The target was PTS glucose transporter subunit IIA from an unclassified Butyrivibrio.

Target sequence: MGIFDKIFQGNKVVIGSPVNGKIVPIDTVSDPTFAQEMIGKGVAIIPEDGNFYAPADGTLVALFPTGHAYALNTDDGAEVLVHIGIDTVKLNGQCYDVQAKQGDTVKKGDLIVKVDLEGIKAAGYDIVTPVIISNSNKFSKVEKKDGNVTAGEAVVLLNK

Starting minibinder: GREEKAEEIRKLIEFFEENREIIFGFIAIEFKDEDISEEEREDKVEKGYNLILLNLILEIKAQ

In silico complex, binder last:
């Protein structure tokens, strides 16, 4: 293992999609807290189904009991917030079936929460899901992907 | 509404930025007795700061 291998592999942090869906620009989200990137740079995902996963290996530092939001400190140094829907805290856990616990060590692809997307829409809420790098200012570059993704496929790349 | 909450969140972020050193010092007490490098301690303090701020932001949104 040489210095070149570390340089080559250590320059990028990969944030995977938490869900099957479509990447849309964060500035299209109706809540200015996300759209103006006040919490950090990111993208949003329009989910195709209701299974939400860990976007990377790390520690699940926050998982709201309502299930609508969770945050991960990745092993690679990124701090990632997944916020499932807009204003969905008001559902008080309805439509969210939590599958993990705050404090868990997780691997990319571990199931965190199961979500009834049709129930959320029927209640009048937008299902769009911000994926925010809350420490994005620590990285020299934030590359945002676009298009359709399956869970685990890259949605954001970060240069250290 | 959303706009009012966004303004409150902006003020909270400004407060954290203006008081960063004090807040870092407060968090650092949690790690004063750990046998870790200075770099590792700084990382833990920064992660704690970011997590506290995030939780407060999400609490505002929950109101």
């Amino acid at each position: 293992m040489g210095i070149f291998d570390k340089i080559f592999q250590g320059n990028k942090v990969v944030i995977g999609s938490p869900v099957n869906g479509k990447i849309v620009p964060i500035d299209t989200v109706s809540d200015p807290t996300f759209a103006q990137e006040m919490i950090g740079k990111g993208v949003a995902i329009i989910p195709e189904d209701g299974n939400f996963y860990a976007p990377a290996d790390g520690t699940l530092v926050a998982l709201f009991p309502t299930g609508h939001a969770y945050a991960l400190n990745t092993d690679d140094g990124a701090e990632v917030l997944v916020h499932i829907g807009i204003d969905t805290v008001k559902l008080n856990g309805q439509c969210y079936d939590v599958q993990a616990k705050q404090g868990d060590t997780v691997k990319k692809g571990d199931l965190i929460v199961k979500v009834d997307l049709e129930g959320i829409k029927a209640a009048g809420y937008d299902i769009v899901t911000p994926v925010i790098i809350s420490n994005s200012n620590k990285f020299s570059k934030v590359e945002k992907k676009d298009g359709n993704v399956t869970a685990g496929e890259a949605v954001v790349l970060l240069n250290k | 509404g959303r706009e009012e909450k966004a303004e409150e969140i902006r003020k909270l972020i400004e407060f954290f930025e203006e008081n960063r050193e004090i807040i870092f010092g407060f968090i650092a007490i949690e790690f004063k007795d750990e046998d870790i490098s200075e770099e590792e301690r700084e990382d833990k303090v920064e992660k704690g700061y970011n997590l506290i701020l995030l939780n407060l932001i999400l609490e505002i949104k929950a109101q």

All structures and changes in binding described here were predicted by computation, and none was measured.

## Mutant 1

N55D+I57M had a strongly negative predicted effect relative to the starting design, which remained the lead. In binder helix 2, Asn55 had grazed target Ala62 and Phe64, while Ile57 had rested against target Ile39. The mutant could not be placed reliably on the target. A charge beside nonpolar residues or the loss of isoleucine's branched shape could have been responsible.

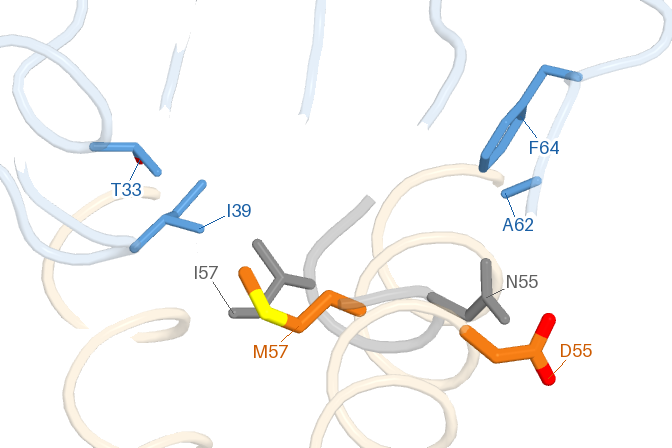
N55D+I57M overlaid on the earlier pose near target Thr33, Ile39, Ala62 and Phe64, with old side chains gray, new ones orange and target residues blue. Only one of the repeated predictions is pictured each time, with dashes for its possible hydrogen bonds; the text counts only contacts that most of the models share.

## Mutant 2

For K47Y+N50H, the predicted effect was also strongly negative. On helix 2, Asn50 had hydrogen-bonded to target Glu79, and Lys47 had lightly touched target Asn73 and Glu79. No dependable complex emerged. Two bulky rings may have disrupted this polar patch, although their effects could not be separated.

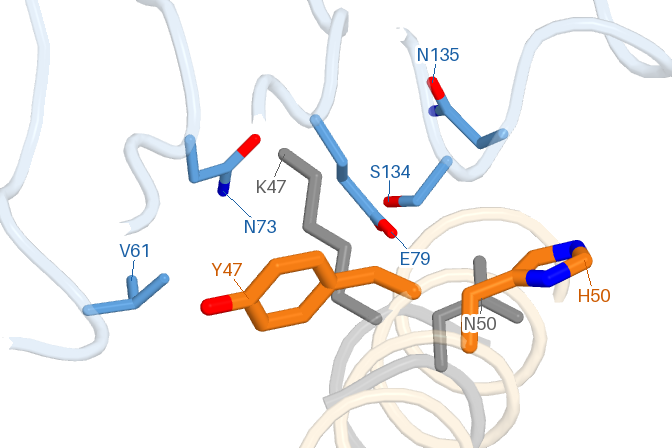
K47Y+N50H with target Val61, Asn73, Glu79, Ser134 and Asn135.

## Mutant 3

V45T produced a large negative predicted effect. Val45, in binder helix 2, had made no persistent target contact, so contacts did not explain why the binding mode became uncertain. Threonine is similar in size but more polar, and may have disturbed the binder's own packing.

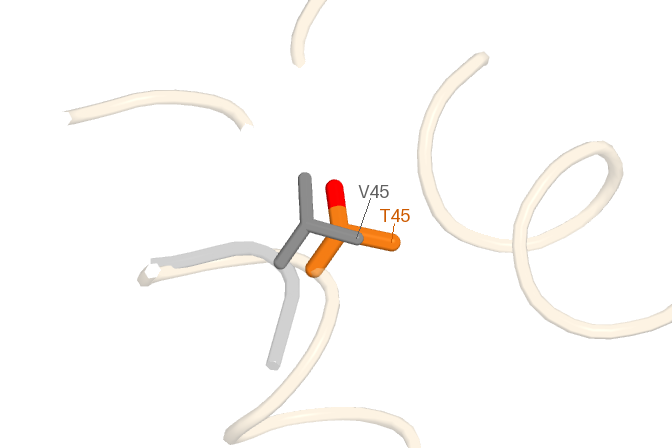
V45T, with no target residue near enough to be drawn.

## Mutant 4

The predicted effect of Y49F+K61L was strongly positive, and this mutant became the current lead. Near the end of helix 2, Lys61 had formed a salt bridge with target Asp31 and leaned on target Phe34. Leu61 gave up the salt bridge but lay against both Thr33 and Phe34, suggesting that a compact hydrophobic side chain suited this site. Binder position 49 had no lasting target contact before or after, yet removing its hydroxyl could also have contributed. Elsewhere, binder Ala6 gained contact with target Met38, and binder Leu54 lost contact with target Leu81.

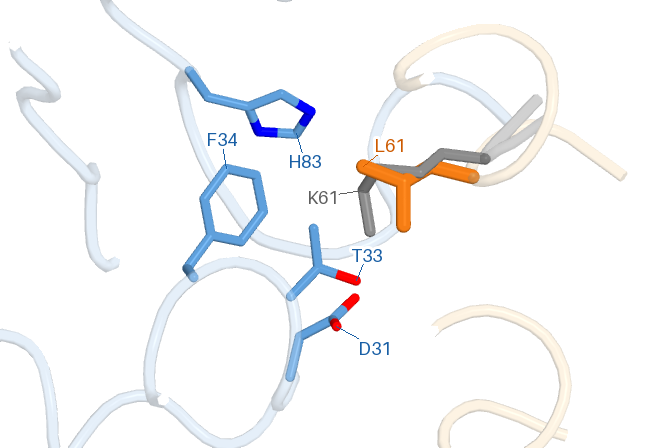
K61L with target Asp31, Thr33, Phe34 and His83.

## Mutant 5

Against the new lead, R2F was strongly negative in its predicted effect. Arg2, at the start of helix 1, had hydrogen-bonded to target Ser30, contacted Asp31 and Pro32, and formed a salt bridge with Asp87. Phe2 held no stable contact, and the binder adopted a different pose, probably because a nonpolar ring could replace neither polar interaction.

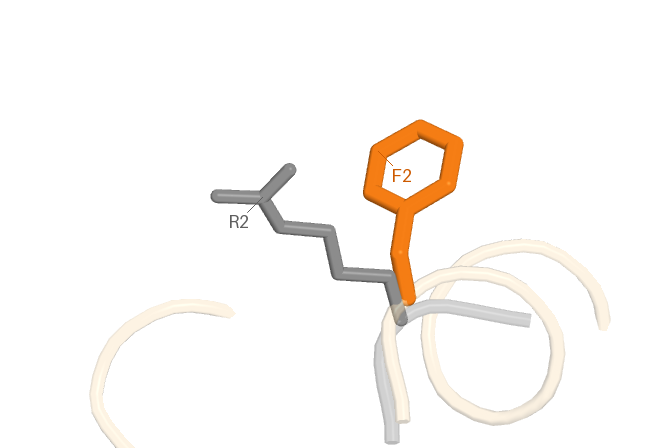
R2F with the old binder overlaid on the new pose and no target residue near enough to be drawn.

## Mutant 6

L61F gave a strongly negative predicted effect. The lead's Leu61 had fitted against target Thr33 and Phe34, whereas the mutant had no well-defined placement. Hydrophobicity alone was apparently insufficient here, and the rigid ring may have been too large.

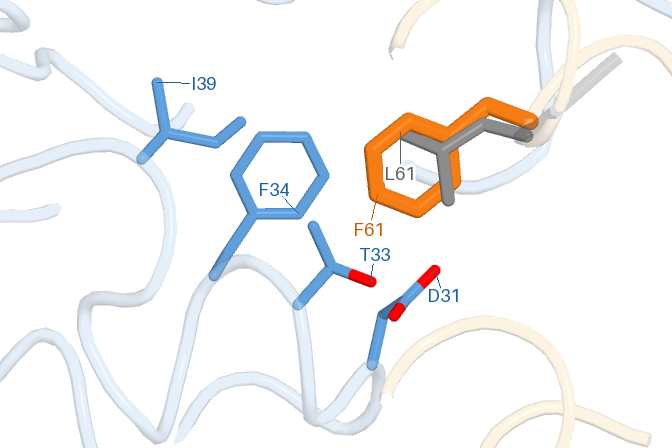
L61F overlaid on the earlier pose, with target Asp31, Thr33, Phe34 and Ile39.

## Mutant 7

With K47L, the predicted effect was large and negative. Binder Lys47 had only brushed target Asn73 and Glu79, yet replacing it left the complex unresolved. Such light contact did not account for the size of the change, though a positive charge near Glu79 may have mattered.

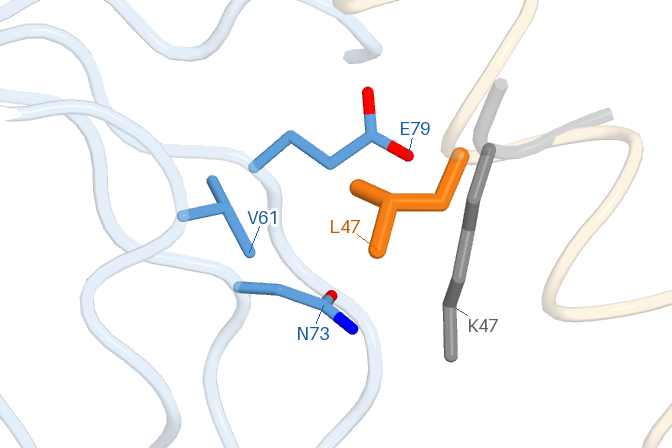
K47L with target Val61, Asn73 and Glu79.

## Mutant 8

I9V+K47N had a strongly negative predicted effect. In helix 1, Ile9 had sat against target Thr33 and Met38, while binder Lys47 had bordered target Asn73 and Glu79. No reliable pose was obtained. Asparagine, like leucine before it, removed the charge at position 47, but the shorter side chain at position 9 could also have played a part.

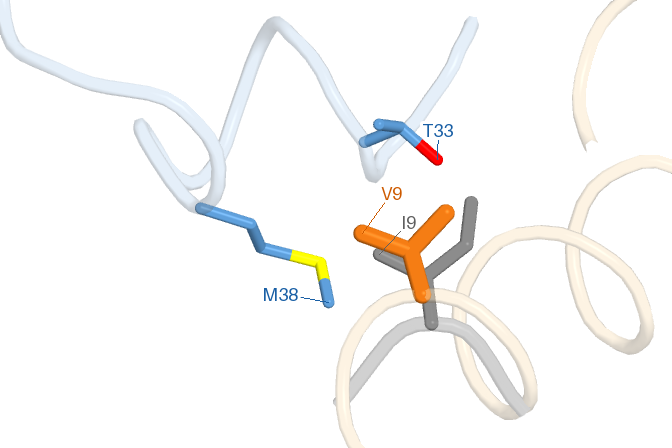
I9V with target Thr33 and Met38.

## Mutant 9

For I9V+F24K the predicted effect was positive, and both mutations were carried into the current lead. Val9 kept isoleucine's contacts with target Thr33 and Met38, while position 24 in helix 1 made no consistent target contact as either residue. The contacts therefore did not explain the gain, and neither mutation could be credited alone. Since valine was tolerated here, K47N seemed the likelier cause of the previous result.

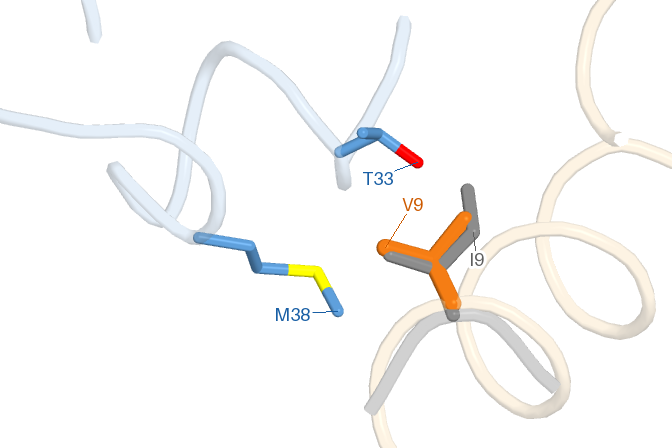
I9V beside target Thr33 and Met38.

## Mutant 10

A large negative predicted effect followed from R2K+L61F. In the current lead, Arg2 had engaged target Ser30, Asp31 and Asp87, and Leu61 had met target Thr33 and Phe34. The mutant's position on the target was uncertain. Lysine retains the charge but lacks arginine's broad hydrogen-bonding group. However, L61F alone had already been very unfavorable, so little could be inferred about R2K.

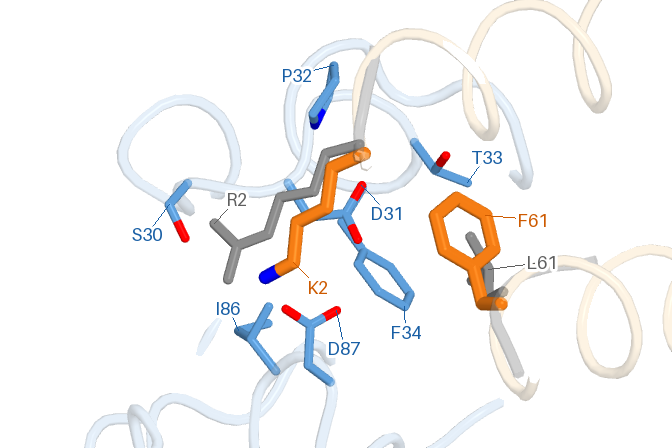
R2K+L61F overlaid on the earlier pose, with target Ser30, Asp31, Pro32, Thr33, Phe34, Ile86 and Asp87.

## Mutant 11

The predicted effect of A6I+L58F was strongly negative. Ala6 in helix 1 had lain against target Pro32, and Leu58 in helix 2 against target Phe64 and Leu81. Modelling yielded no trustworthy complex. Both mutations enlarged side chains already touching the target, so either may have caused crowding.

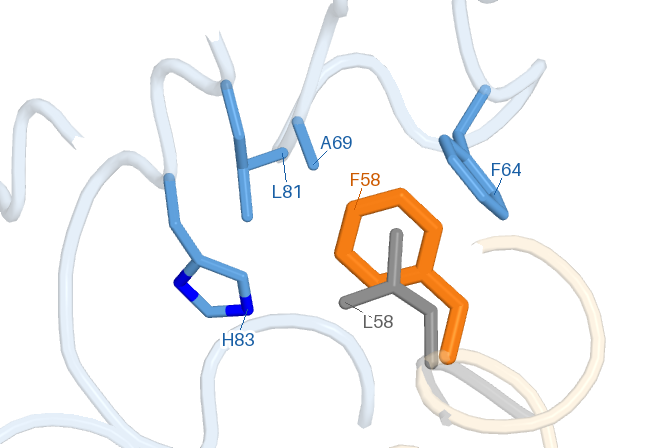
L58F overlaid on the earlier pose, with target Phe64, Ala69, Leu81 and His83.

## Mutant 12

N55L had a positive predicted effect and was added to the current lead. Where Asn55 in helix 2 had only skimmed target Ala62 and Phe64, Leu55 settled against the Phe64 ring. This single mutation probably helped by extending the hydrophobic surface that binder Leu58 already presented to the same residue.

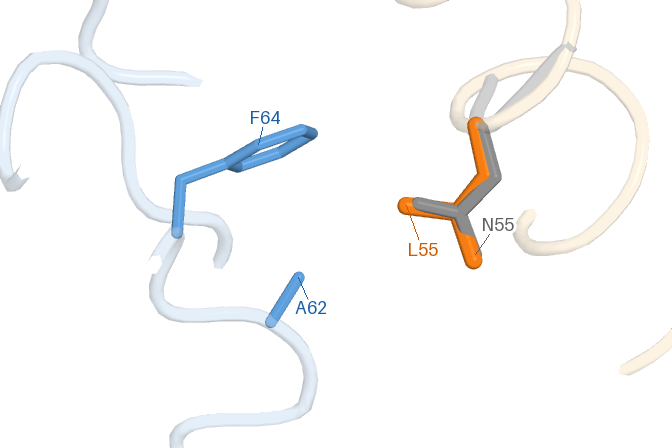
N55L with target Ala62 and Phe64.

## Mutant 13

L61Y+Q63G was strongly negative in its predicted effect. Binder Leu61 had contacted target Thr33 and Phe34, and the terminal Gln63 had just reached target Lys90. The mutant could not be positioned with confidence. Glycine may have loosened the helix end, but the resemblance to L61F suggested that an aromatic ring again fitted poorly.

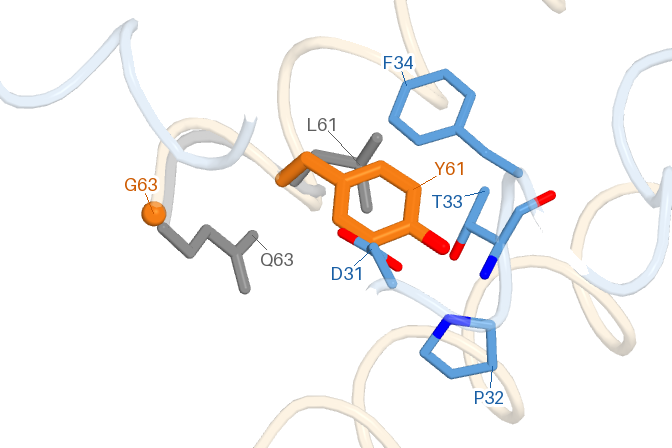
L61Y+Q63G overlaid on the earlier pose, with target Asp31, Pro32, Thr33 and Phe34.

## Mutant 14

For R10A, the predicted effect was essentially neutral, and the current lead was kept. Arg10 in helix 1 had rested on target Met38, which Ala10 scarcely reached. The starting design's hydrogen bond from Arg10 to target Gln36 was already absent in the lead, and the long side chain appeared to contribute little.

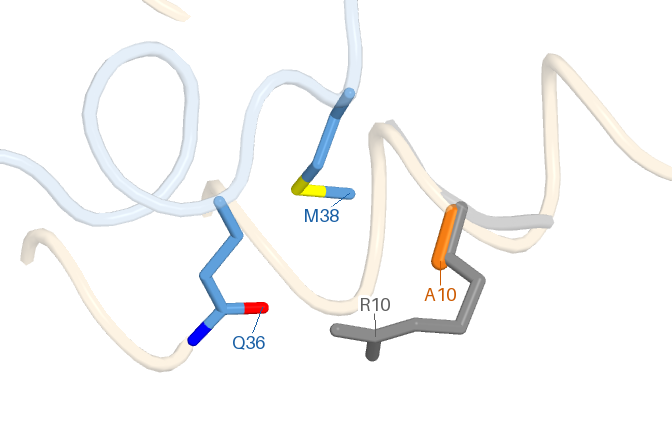
R10A with target Gln36 and Met38.

## Mutant 15

R2L+A6S gave a negative predicted effect. Leu2 still touched target Asp31 but lost arginine's hydrogen bond to Ser30, contact with Pro32 and salt bridge with Asp87. Binder Ser6 stayed against target Pro32, as alanine had. Binder Lys5 formed a new salt bridge with target Asp87, perhaps offsetting part of the loss. Removing arginine was the likelier cause, although serine's share was not isolated.

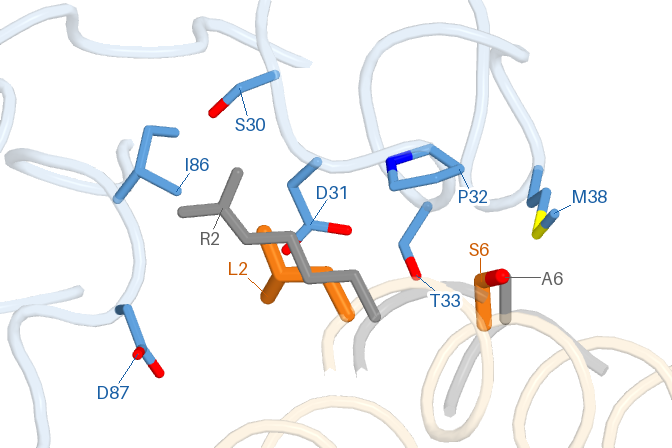
R2L+A6S with target Ser30, Asp31, Pro32, Thr33, Met38, Ile86 and Asp87.

## Mutant 16

The predicted effect of L54M was negative, leaving the current lead unchanged. In that lead, Leu54 of helix 2 again lay against target Leu81. Met54 kept this contact, and binder Glu46 gained one with target Lys138. The contacts did not explain the decline, though flexible methionine may have fitted less snugly than branched leucine.

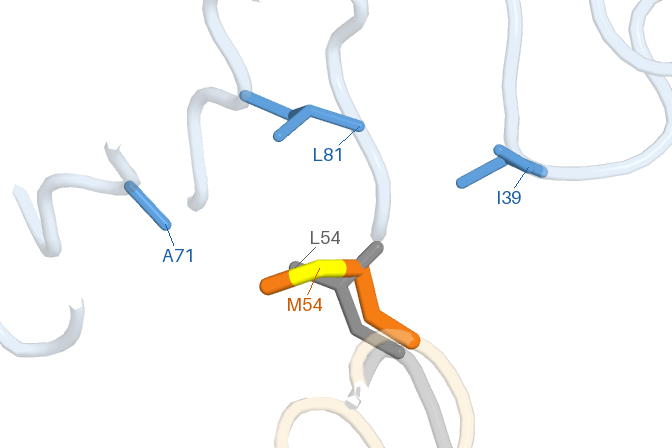
L54M with target Ile39, Ala71 and Leu81.

## Overall lead and target preferences

The best design carried I9V+F24K+Y49F+N55L+K61L. Their combined predicted effect relative to the start was strongly positive, and the interface was modelled with confidence.

Final sequence: GREEKAEEVRKLIEFFEENREIIKGFIAIEFKDEDISEEEREDKVEKGFNLILLLLILEILAQ

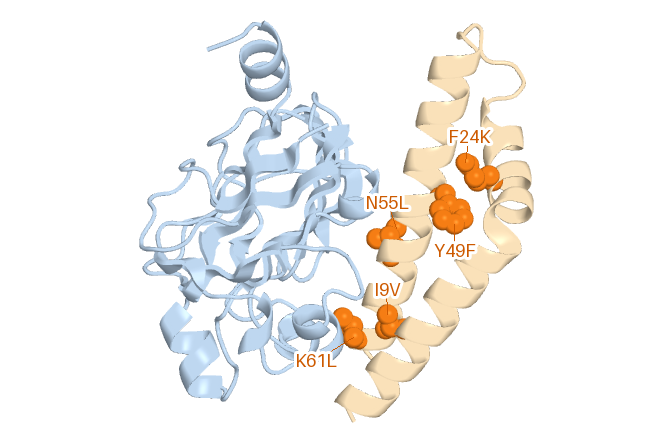
The whole final complex, with the target pale blue, the binder pale orange and side chains that differ from the start as orange spheres.

The predictions favored an aliphatic face on binder helix 2: Leu51 against target Val61, Leu54 and Leu58 against target Leu81, Leu55 and Leu58 against target Phe64, Ile57 against target Ile39, Leu61 against target Thr33 and Phe34, and Ala62 against target Val89. Single mutations supported leucine most directly at positions 54, 55 and 61. Beside this face, the favored designs kept Lys47 near target Glu79 and Asn50 hydrogen-bonded to it.

On helix 1, the predictions favored arginine at position 2, linking target Ser30 and Asp87. A small Ala6 met target Pro32, and the hydrophobic Val9 and Ile13 covered target Met38, while binder position 10 tolerated alanine.

The predictions disfavored aromatic residues at binder position 61, nonpolar replacements for Arg2, uncharged replacements for Lys47, methionine at 54 and threonine at 45, even though the last of these sites lay outside the contact surface. Aspartate at 55, methionine at 57 and added bulk at 6, 50 or 58 also appeared in unfavorable mutants, but only alongside other mutations, so the case for avoiding each was less certain.